# Mutating an antibody against UPF0235 protein SCALIN_C03_0099

The target is UPF0235 protein SCALIN_C03_0099, from Planctomycetota.

Target sequence: MININAVKDGIVVSVKVQPNASKERVVGEYADQIKIAVTVAPEKGKANKAVVKVLSQWLGIKNSDIQIISGETSRDKKVFIRNINEEDFSRIKI

Starting antibody Fv, numbered sequentially along each chain: VH: DVQLQESGPGLVKPSQSLSLTCSVTGYSITDGLQWNWIRQFPGNKLEWMGYIFDNGNTFYNPSLKNRVSITRDTSKNQFFLKLNSVTAEDTARYYCTRGVLVFDYWGQGTLVTVSA VL: DIVMTQSQKFMSTSVGDRVSITCKASQNIGDYLAWYQQKPGQSPKLLIYSASKRDTGVPDRFTGSGSGTDFTLTINNMKSEDLADYFCQQGQSFPLTFGAGTKLELK

Structure prediction before any mutation:
Amino acid sequence: MININAVKDGIVVSVKVQPNASKERVVGEYADQIKIAVTVAPEKGKANKAVVKVLSQWLGIKNSDIQIISGETSRDKKVFIRNINEEDFSRIKI
Amino acid sequence: DVQLQESGPGLVKPSQSLSLTCSVTGYSITDGLQWNWIRQFPGNKLEWMGYIFDNGNTFYNPSLKNRVSITRDTSKNQFFLKLNSVTAEDTARYYCTRGVLVFDYWGQGTLVTVSA
Amino acid sequence: DIVMTQSQKFMSTSVGDRVSITCKASQNIGDYLAWYQQKPGQSPKLLIYSASKRDTGVPDRFTGSGSGTDFTLTINNMKSEDLADYFCQQGQSFPLTFGAGTKLELK
Repeated sequence: MININAVKDGIVVSVKVQPNASKERVVGEYADQIKIAVTVAPEKGKANKAVVKVLSQWLGIKNSDIQIISGETSRDKKVFIRNINEEDFSRIKI
Repeated sequence: DVQLQESGPGLVKPSQSLSLTCSVTGYSITDGLQWNWIRQFPGNKLEWMGYIFDNGNTFYNPSLKNRVSITRDTSKNQFFLKLNSVTAEDTARYYCTRGVLVFDYWGQGTLVTVSA
Repeated sequence: DIVMTQSQKFMSTSVGDRVSITCKASQNIGDYLAWYQQKPGQSPKLLIYSASKRDTGVPDRFTGSGSGTDFTLTINNMKSEDLADYFCQQGQSFPLTFGAGTKLELK
């Protein structure tokens, strides 16, 4: 079950990054985290941009509405997603 | 309702460490939010010092040059600030706050004076 | 670091006036901009988040506007309880940074 926390103007979710994958995608649930595959190594700028891009495409929202707020150099990240509430996000399958 | 309250010594000698406690009521510090320390200097300038997240991860303002640490005791629902090697320039009112990217709850603040 | 500039350190005003306080970011922050009010002897209080959204309990006379680099807090029908320091704060990039504040005074 994905850990979702309501905050001002959005939500915070936990992400687990799988680097060096063959393609970029949302993999699914991983414990209380969303597992995201990226094709780049876990370098601080490239992997983070890839995570934002994958989430943006998956959710149909702008990159600017997604920020990594913890774990910039870690596979375990906290991600802020703007203009969505906890109830609406929890209805999104996988 | 969520309440935050700072406590600790109001006077610290130069070169020593400043240690403060934030006691949180009405919300668990493990419930997925960022818990911050912010200080306000004489002349009103505000500086974000860093956070501790619900999982214990920390991030500090680089301007503090690794002098800062933020820790917590989840059993007491408290989080802490330690600032090492203080000088008179660290004299400020210290606030603990809650919030992600904005700060929606603030303690009353505690004045810390660094003086010989 | 993103530098937040409030060019007016002091503003003189009268009860009933429309007052505009400006804030400029050193780079594009979208609308990740908050405004805080601080009355003497009190801690800061969140007024506006996301450039234009009022926090719970904030009177309608406070409005936020702007995006990118230029932001404005407007107080319509100024009241004596609005005499305070006002700070902007960017939420786009760590470290989070504040403007130096604007003090609203009576003429």

All structures and binding effects described here were computed, not measured.

1. Light-chain Y32S/S50L sharply reduced predicted binding. In CDR-L1, Y32 had hydrogen-bonded to the backbone of target S64 and rested against Q67, F80 and R82, while S50 in CDR-L2 had hydrogen-bonded to target D9. Serine cannot cover an aromatic ring's surface, and leucine has no hydroxyl. The mutant could not be placed reliably, so these explanations remain inferences.

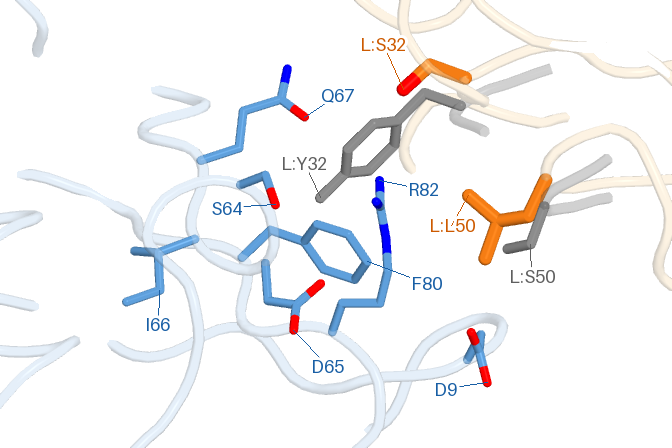
Light-chain Y32S/S50L near target D9, S64, Q67, F80 and R82, with old side chains gray, new ones orange and target residues blue. In every panel, a dashed line is a polar contact in that particular model; the description keeps to bonds found in a majority of the models.

2. Heavy-chain N57D with light-chain G30N improved the modelled interface. In CDR-H2, aspartate turned a glancing contact with target S70 into a hydrogen bond, and the new light-chain asparagine brushed target S64. These gains may have outweighed lost contacts with target V7 and I69. This mutant became the parent sequence.

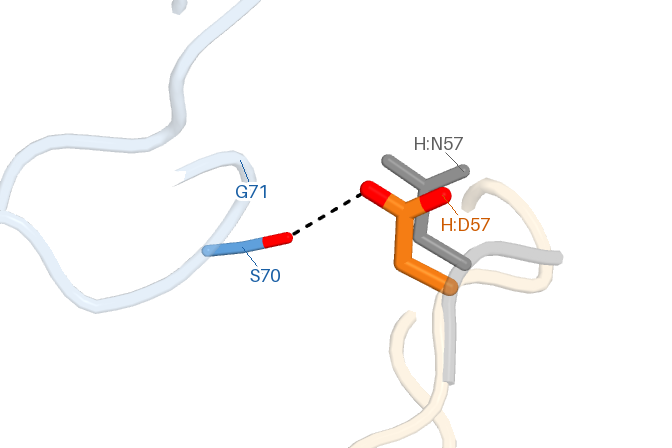
Heavy-chain N57D beside target S70 and G71.

3. With heavy-chain D54E/L101I and light-chain S50N, predicted affinity fell steeply. Heavy-chain E54 kept the salt bridge to target K78, and light-chain N50 still hydrogen-bonded to target D9. In CDR-H3, however, isoleucine reached only target F80, where leucine had also covered I69. Light-chain Y32 lost F80 too, suggesting that this hydrophobic patch is sensitive to side-chain shape.

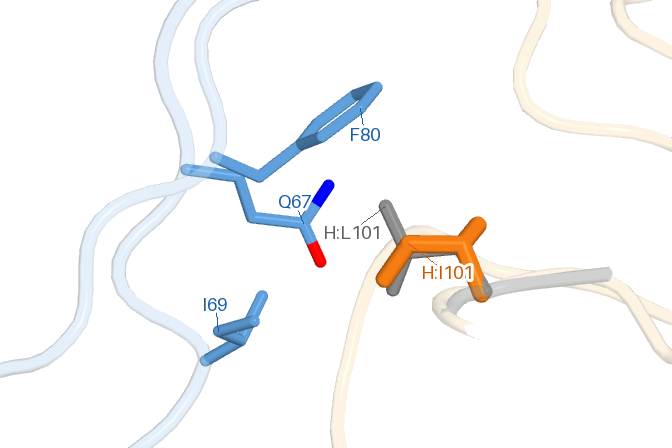
Heavy-chain L101I with target Q67, I69 and F80.

4. Heavy-chain D54Q/N55W plus light-chain Q92I was predicted to weaken binding. Neutral glutamine gave up the salt bridge to target K78, a plausible cause. The bulky tryptophan only grazed target N3 and K78, and the isoleucine in CDR-L3 remained at the edge of target Q67, so neither offered much in return.

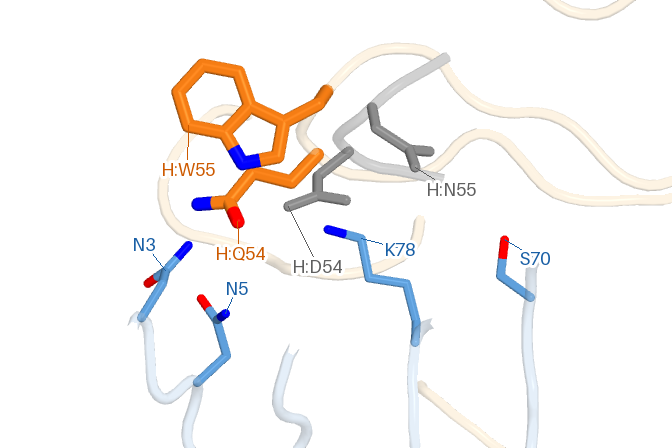
Heavy-chain D54Q/N55W among target N3, N5, S70 and K78.

5. For heavy-chain D31S/F53N with light-chain Y32W, the predicted effect was positive. The larger light-chain ring kept tyrosine's contacts and added target D65, while the backbone of heavy-chain S31 hydrogen-bonded to target N5. Heavy-chain N53 gave up phenylalanine's packing against target V12, I69, S70 and K78, and heavy-chain D57 lost its hydrogen bond. No single mutation could be credited, and all three passed into the parent sequence.

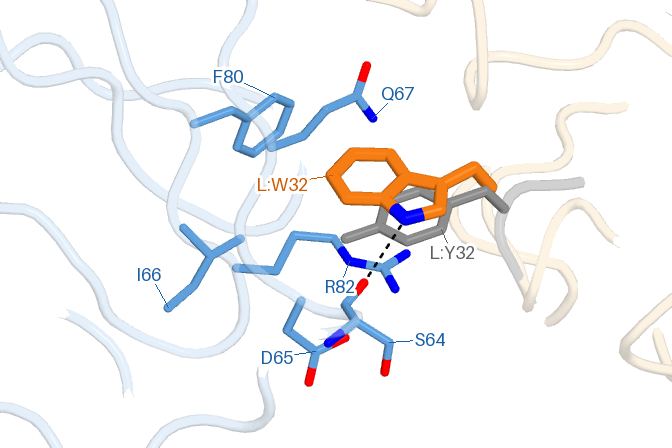
Light-chain Y32W against target S64, D65, Q67, F80 and R82.

6. Heavy-chain N53F/D57S and light-chain D55H made the modelled interface deteriorate badly. The restored phenylalanine lay against target I69 and K78, and the serine skimmed S70. In CDR-L2, histidine replaced a salt bridge to target K8 with a hydrogen bond. Being mostly uncharged, it probably made a poorer partner for lysine. Heavy-chain S31 also lost its bond to target N5.

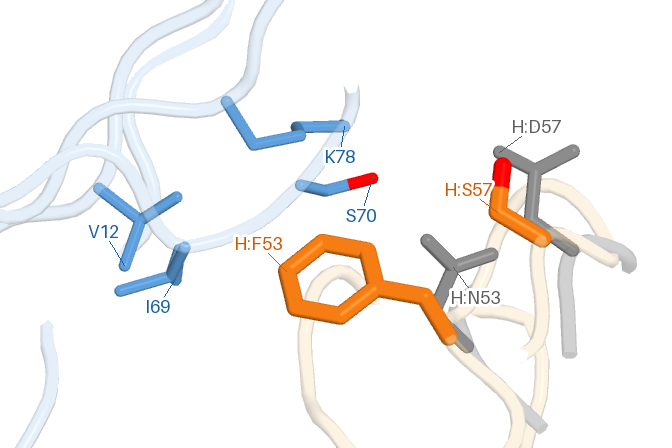
Heavy-chain N53F/D57S near target V12, I69, S70 and K78.

7. Heavy-chain L33I combined with light-chain W32Y/Y49G greatly reduced predicted binding. The isoleucine gained packing against target V7, and tyrosine kept most of tryptophan's contacts. The clearest loss was at light-chain framework position 49, where glycine left nothing to replace the ring lying against target K8 and D9. Heavy-chain D104 also lost contact with that lysine.

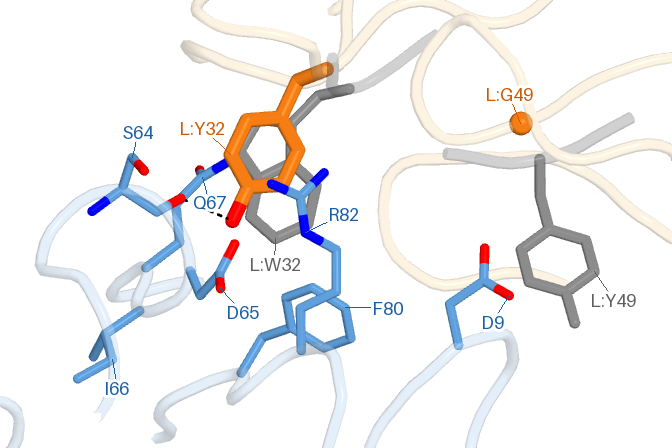
Light-chain W32Y/Y49G with target D9, S64, D65, Q67, F80 and R82.

8. Predicted affinity fell with heavy-chain S31D and light-chain D55H. The CDR-H1 backbone bond to target N5 disappeared, and histidine again traded the salt bridge to target K8 for a hydrogen bond. Mutant 6 had lost both interactions too, so their separate costs remained unclear.

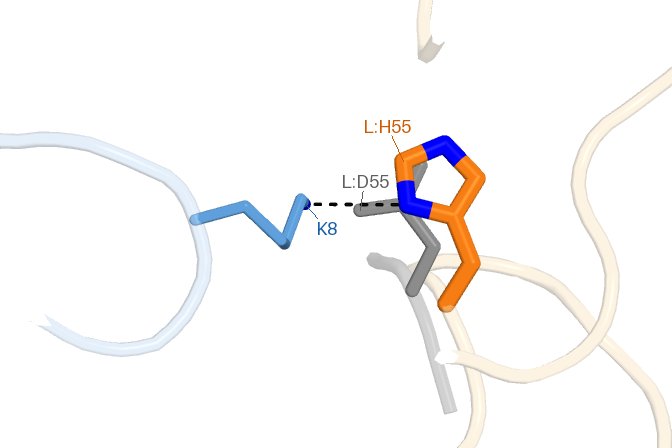
Light-chain D55H next to target K8.

9. Heavy-chain N53D/D57N with light-chain W32Y left predicted binding essentially unchanged. Heavy-chain D53 gained a hydrogen bond to target S70, which N57 only brushed. Light-chain Y32 let go of target D65 but held S64, Q67, F80 and R82. Either aromatic thus seemed workable here, hinting that the other mutations mattered more in mutant 7. The parent sequence was retained.

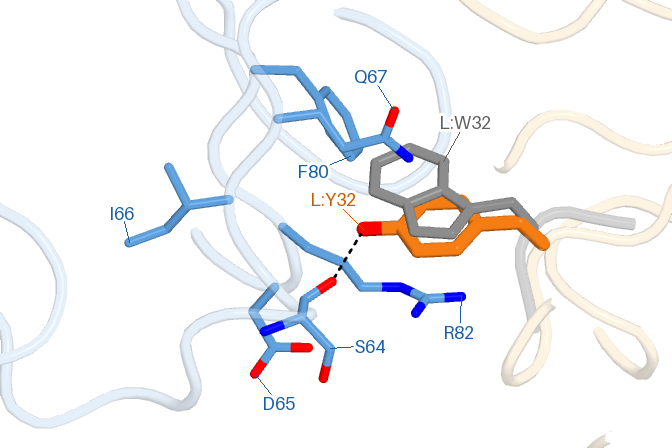
Light-chain W32Y facing target S64, D65, Q67, F80 and R82.

10. Heavy-chain Q34W/V102T was predicted to strengthen binding. In CDR-H1, glutamine had hardly reached target I69, whereas tryptophan packed against both I69 and K78. A broad ring suits an isoleucine and the hydrocarbon stem of a lysine. That gain probably outweighed the loss of valine's contact with target K8 and of hydrogen bonds to target N5 and I69. Both mutations joined the parent sequence.

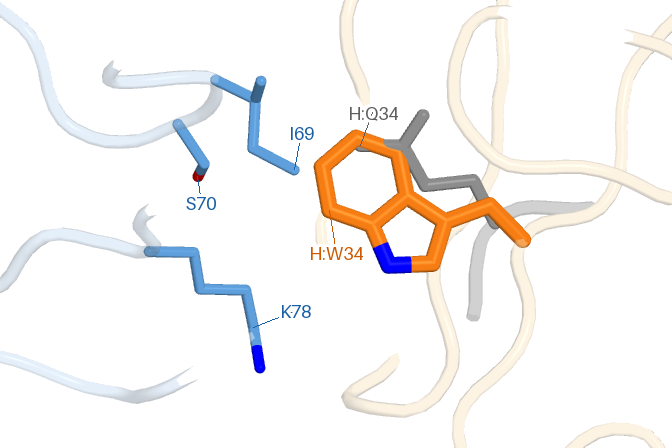
Heavy-chain Q34W alongside target I69, S70 and K78.

11. The predicted effect of heavy-chain G32N/W34L was negative. Asparagine made new contacts with target N5, V12 and K78, including hydrogen bonds to the last two, but leucine kept only I69 of tryptophan's two partners. Contacts with target V7, S64 and R82 were lost elsewhere. The smaller side chain, or a CDR-H1 loop strained without its glycine, may have cost more than the new bonds supplied.

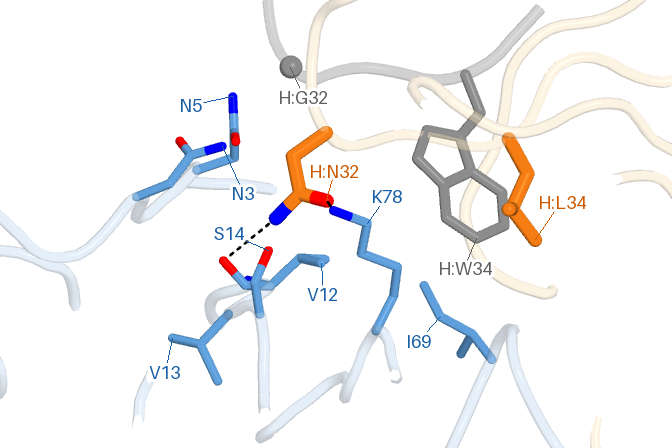
Heavy-chain G32N/W34L near target N5, V12, I69 and K78.

12. Heavy-chain L33I/N53F/N55G caused a large drop in predicted affinity. This time isoleucine made no lasting contact, where leucine had packed against target V7. Phenylalanine leaned on target K78, glycine lost a faint contact with it, and light-chain D31 lost its backbone bond to target R82. These modest changes did not fully explain the size of the drop.

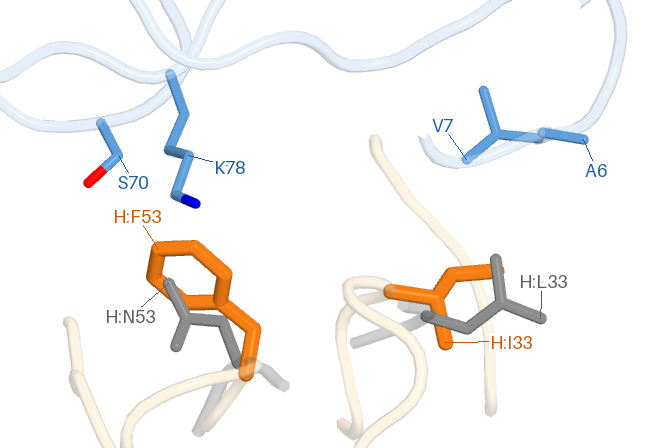
Heavy-chain L33I/N53F with target A6, V7, S70 and K78.

13. With light-chain D31L/G91R, the modelled interface deteriorated severely, and no dependable binding geometry emerged. D31 had formed a salt bridge with target R82, despite sitting near the like-charged D65, and leucine cannot do the same. In CDR-L3, G91 had hydrogen-bonded through its backbone to target Q67, a close approach that arginine may have crowded.

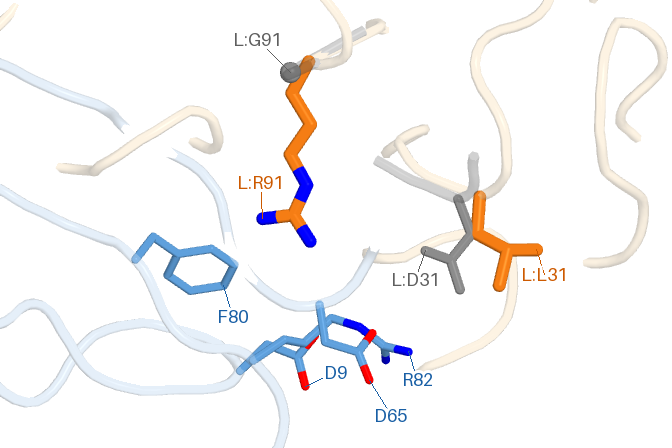
Light-chain D31L/G91R near target D9, D65, F80 and R82.

14. Heavy-chain Y51L plus light-chain Y49I/F94W was predicted to weaken binding greatly. The antibody's position became uncertain, leaving only the old contacts as clues. Heavy-chain Y51 had grazed target I69 and S70, light-chain Y49 had covered target K8 and D9, and light-chain F94 had rested on target I69. As in mutant 7, removing the ring at light-chain 49 may have contributed.

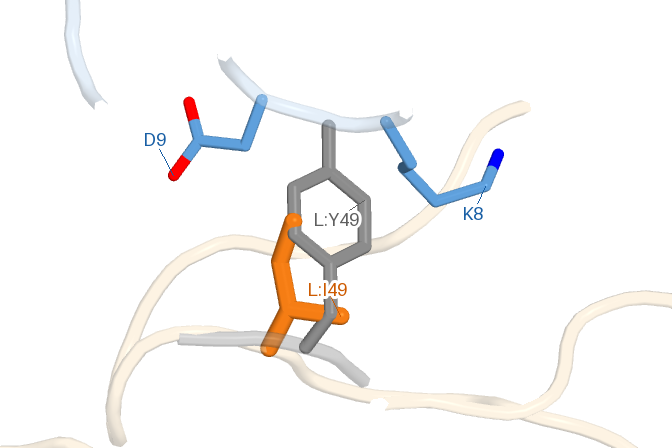
Light-chain Y49I beside target K8 and D9.

15. Heavy-chain T30N with light-chain K53E strongly reduced predicted binding, and the complex could not be modelled with confidence. Heavy-chain T30 had made no stable target contact, but light-chain K53 had formed a salt bridge with target D9 and a hydrogen bond with N83. Putting a negative charge beside that aspartate was the likelier cause.

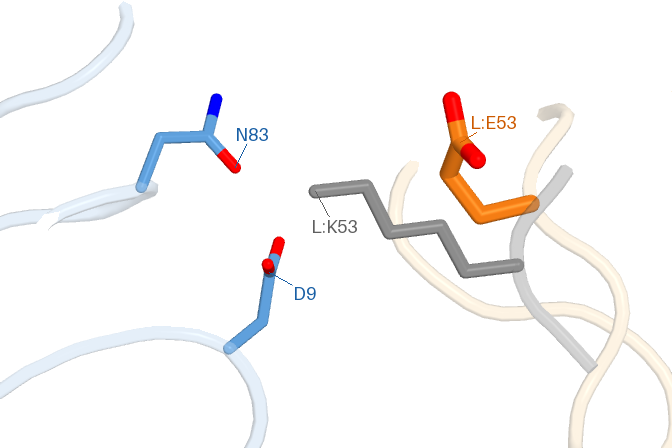
Light-chain K53E with target D9 and N83.

The best design was mutant 10, carrying heavy-chain D31S/Q34W/F53N/N57D/V102T and light-chain G30N/Y32W. Its predicted binding was much improved over the starting antibody, and its interface was modelled with confidence.

Final sequence: VH: DVQLQESGPGLVKPSQSLSLTCSVTGYSITSGLWWNWIRQFPGNKLEWMGYINDNGDTFYNPSLKNRVSITRDTSKNQFFLKLNSVTAEDTARYYCTRGVLTFDYWGQGTLVTVSA VL: DIVMTQSQKFMSTSVGDRVSITCKASQNINDWLAWYQQKPGQSPKLLIYSASKRDTGVPDRFTGSGSGTDFTLTINNMKSEDLADYFCQQGQSFPLTFGAGTKLELK

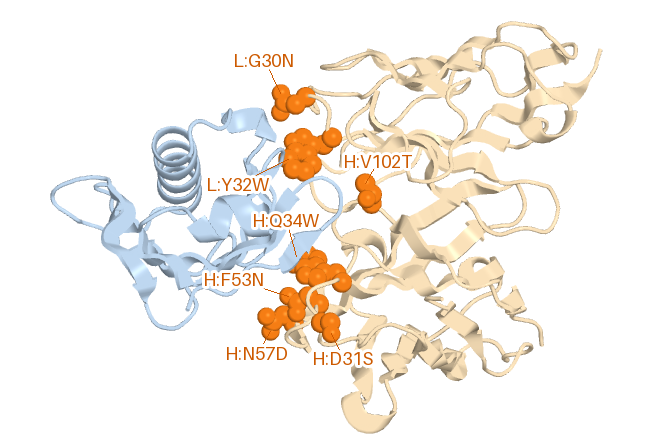
The final complex, with the target pale blue, the antibody pale orange and side chains that differ from the start shown as orange spheres.

For this target, the predictions favored hydrophobic cover over the strand residues V7, I69 and F80. Heavy-chain L33, V100 and L101 and light-chain F94 provided it, together with a large ring at heavy-chain 34 spanning target I69 and K78. They also favored tryptophan or tyrosine at light-chain 32, against target S64, Q67, F80 and R82, and tyrosine at light-chain 49, against target K8 and D9.

Around that packing, the models preferred complementary charges: aspartates at heavy-chain 54, light-chain 55 and light-chain 31 for target K78, K8 and R82 respectively, and lysine at light-chain 53 for target D9. Small residues appeared to suit light-chain 50, where serine hydrogen-bonded to target D9 and R82, and light-chain 91, where glycine approached target Q67.

Although mutations were always tested in combination, the predictions argued against neutralizing or reversing those charges, replacing those rings with non-aromatic side chains, swapping leucine for isoleucine at heavy-chain 33 or 101, and returning phenylalanine to heavy-chain 53.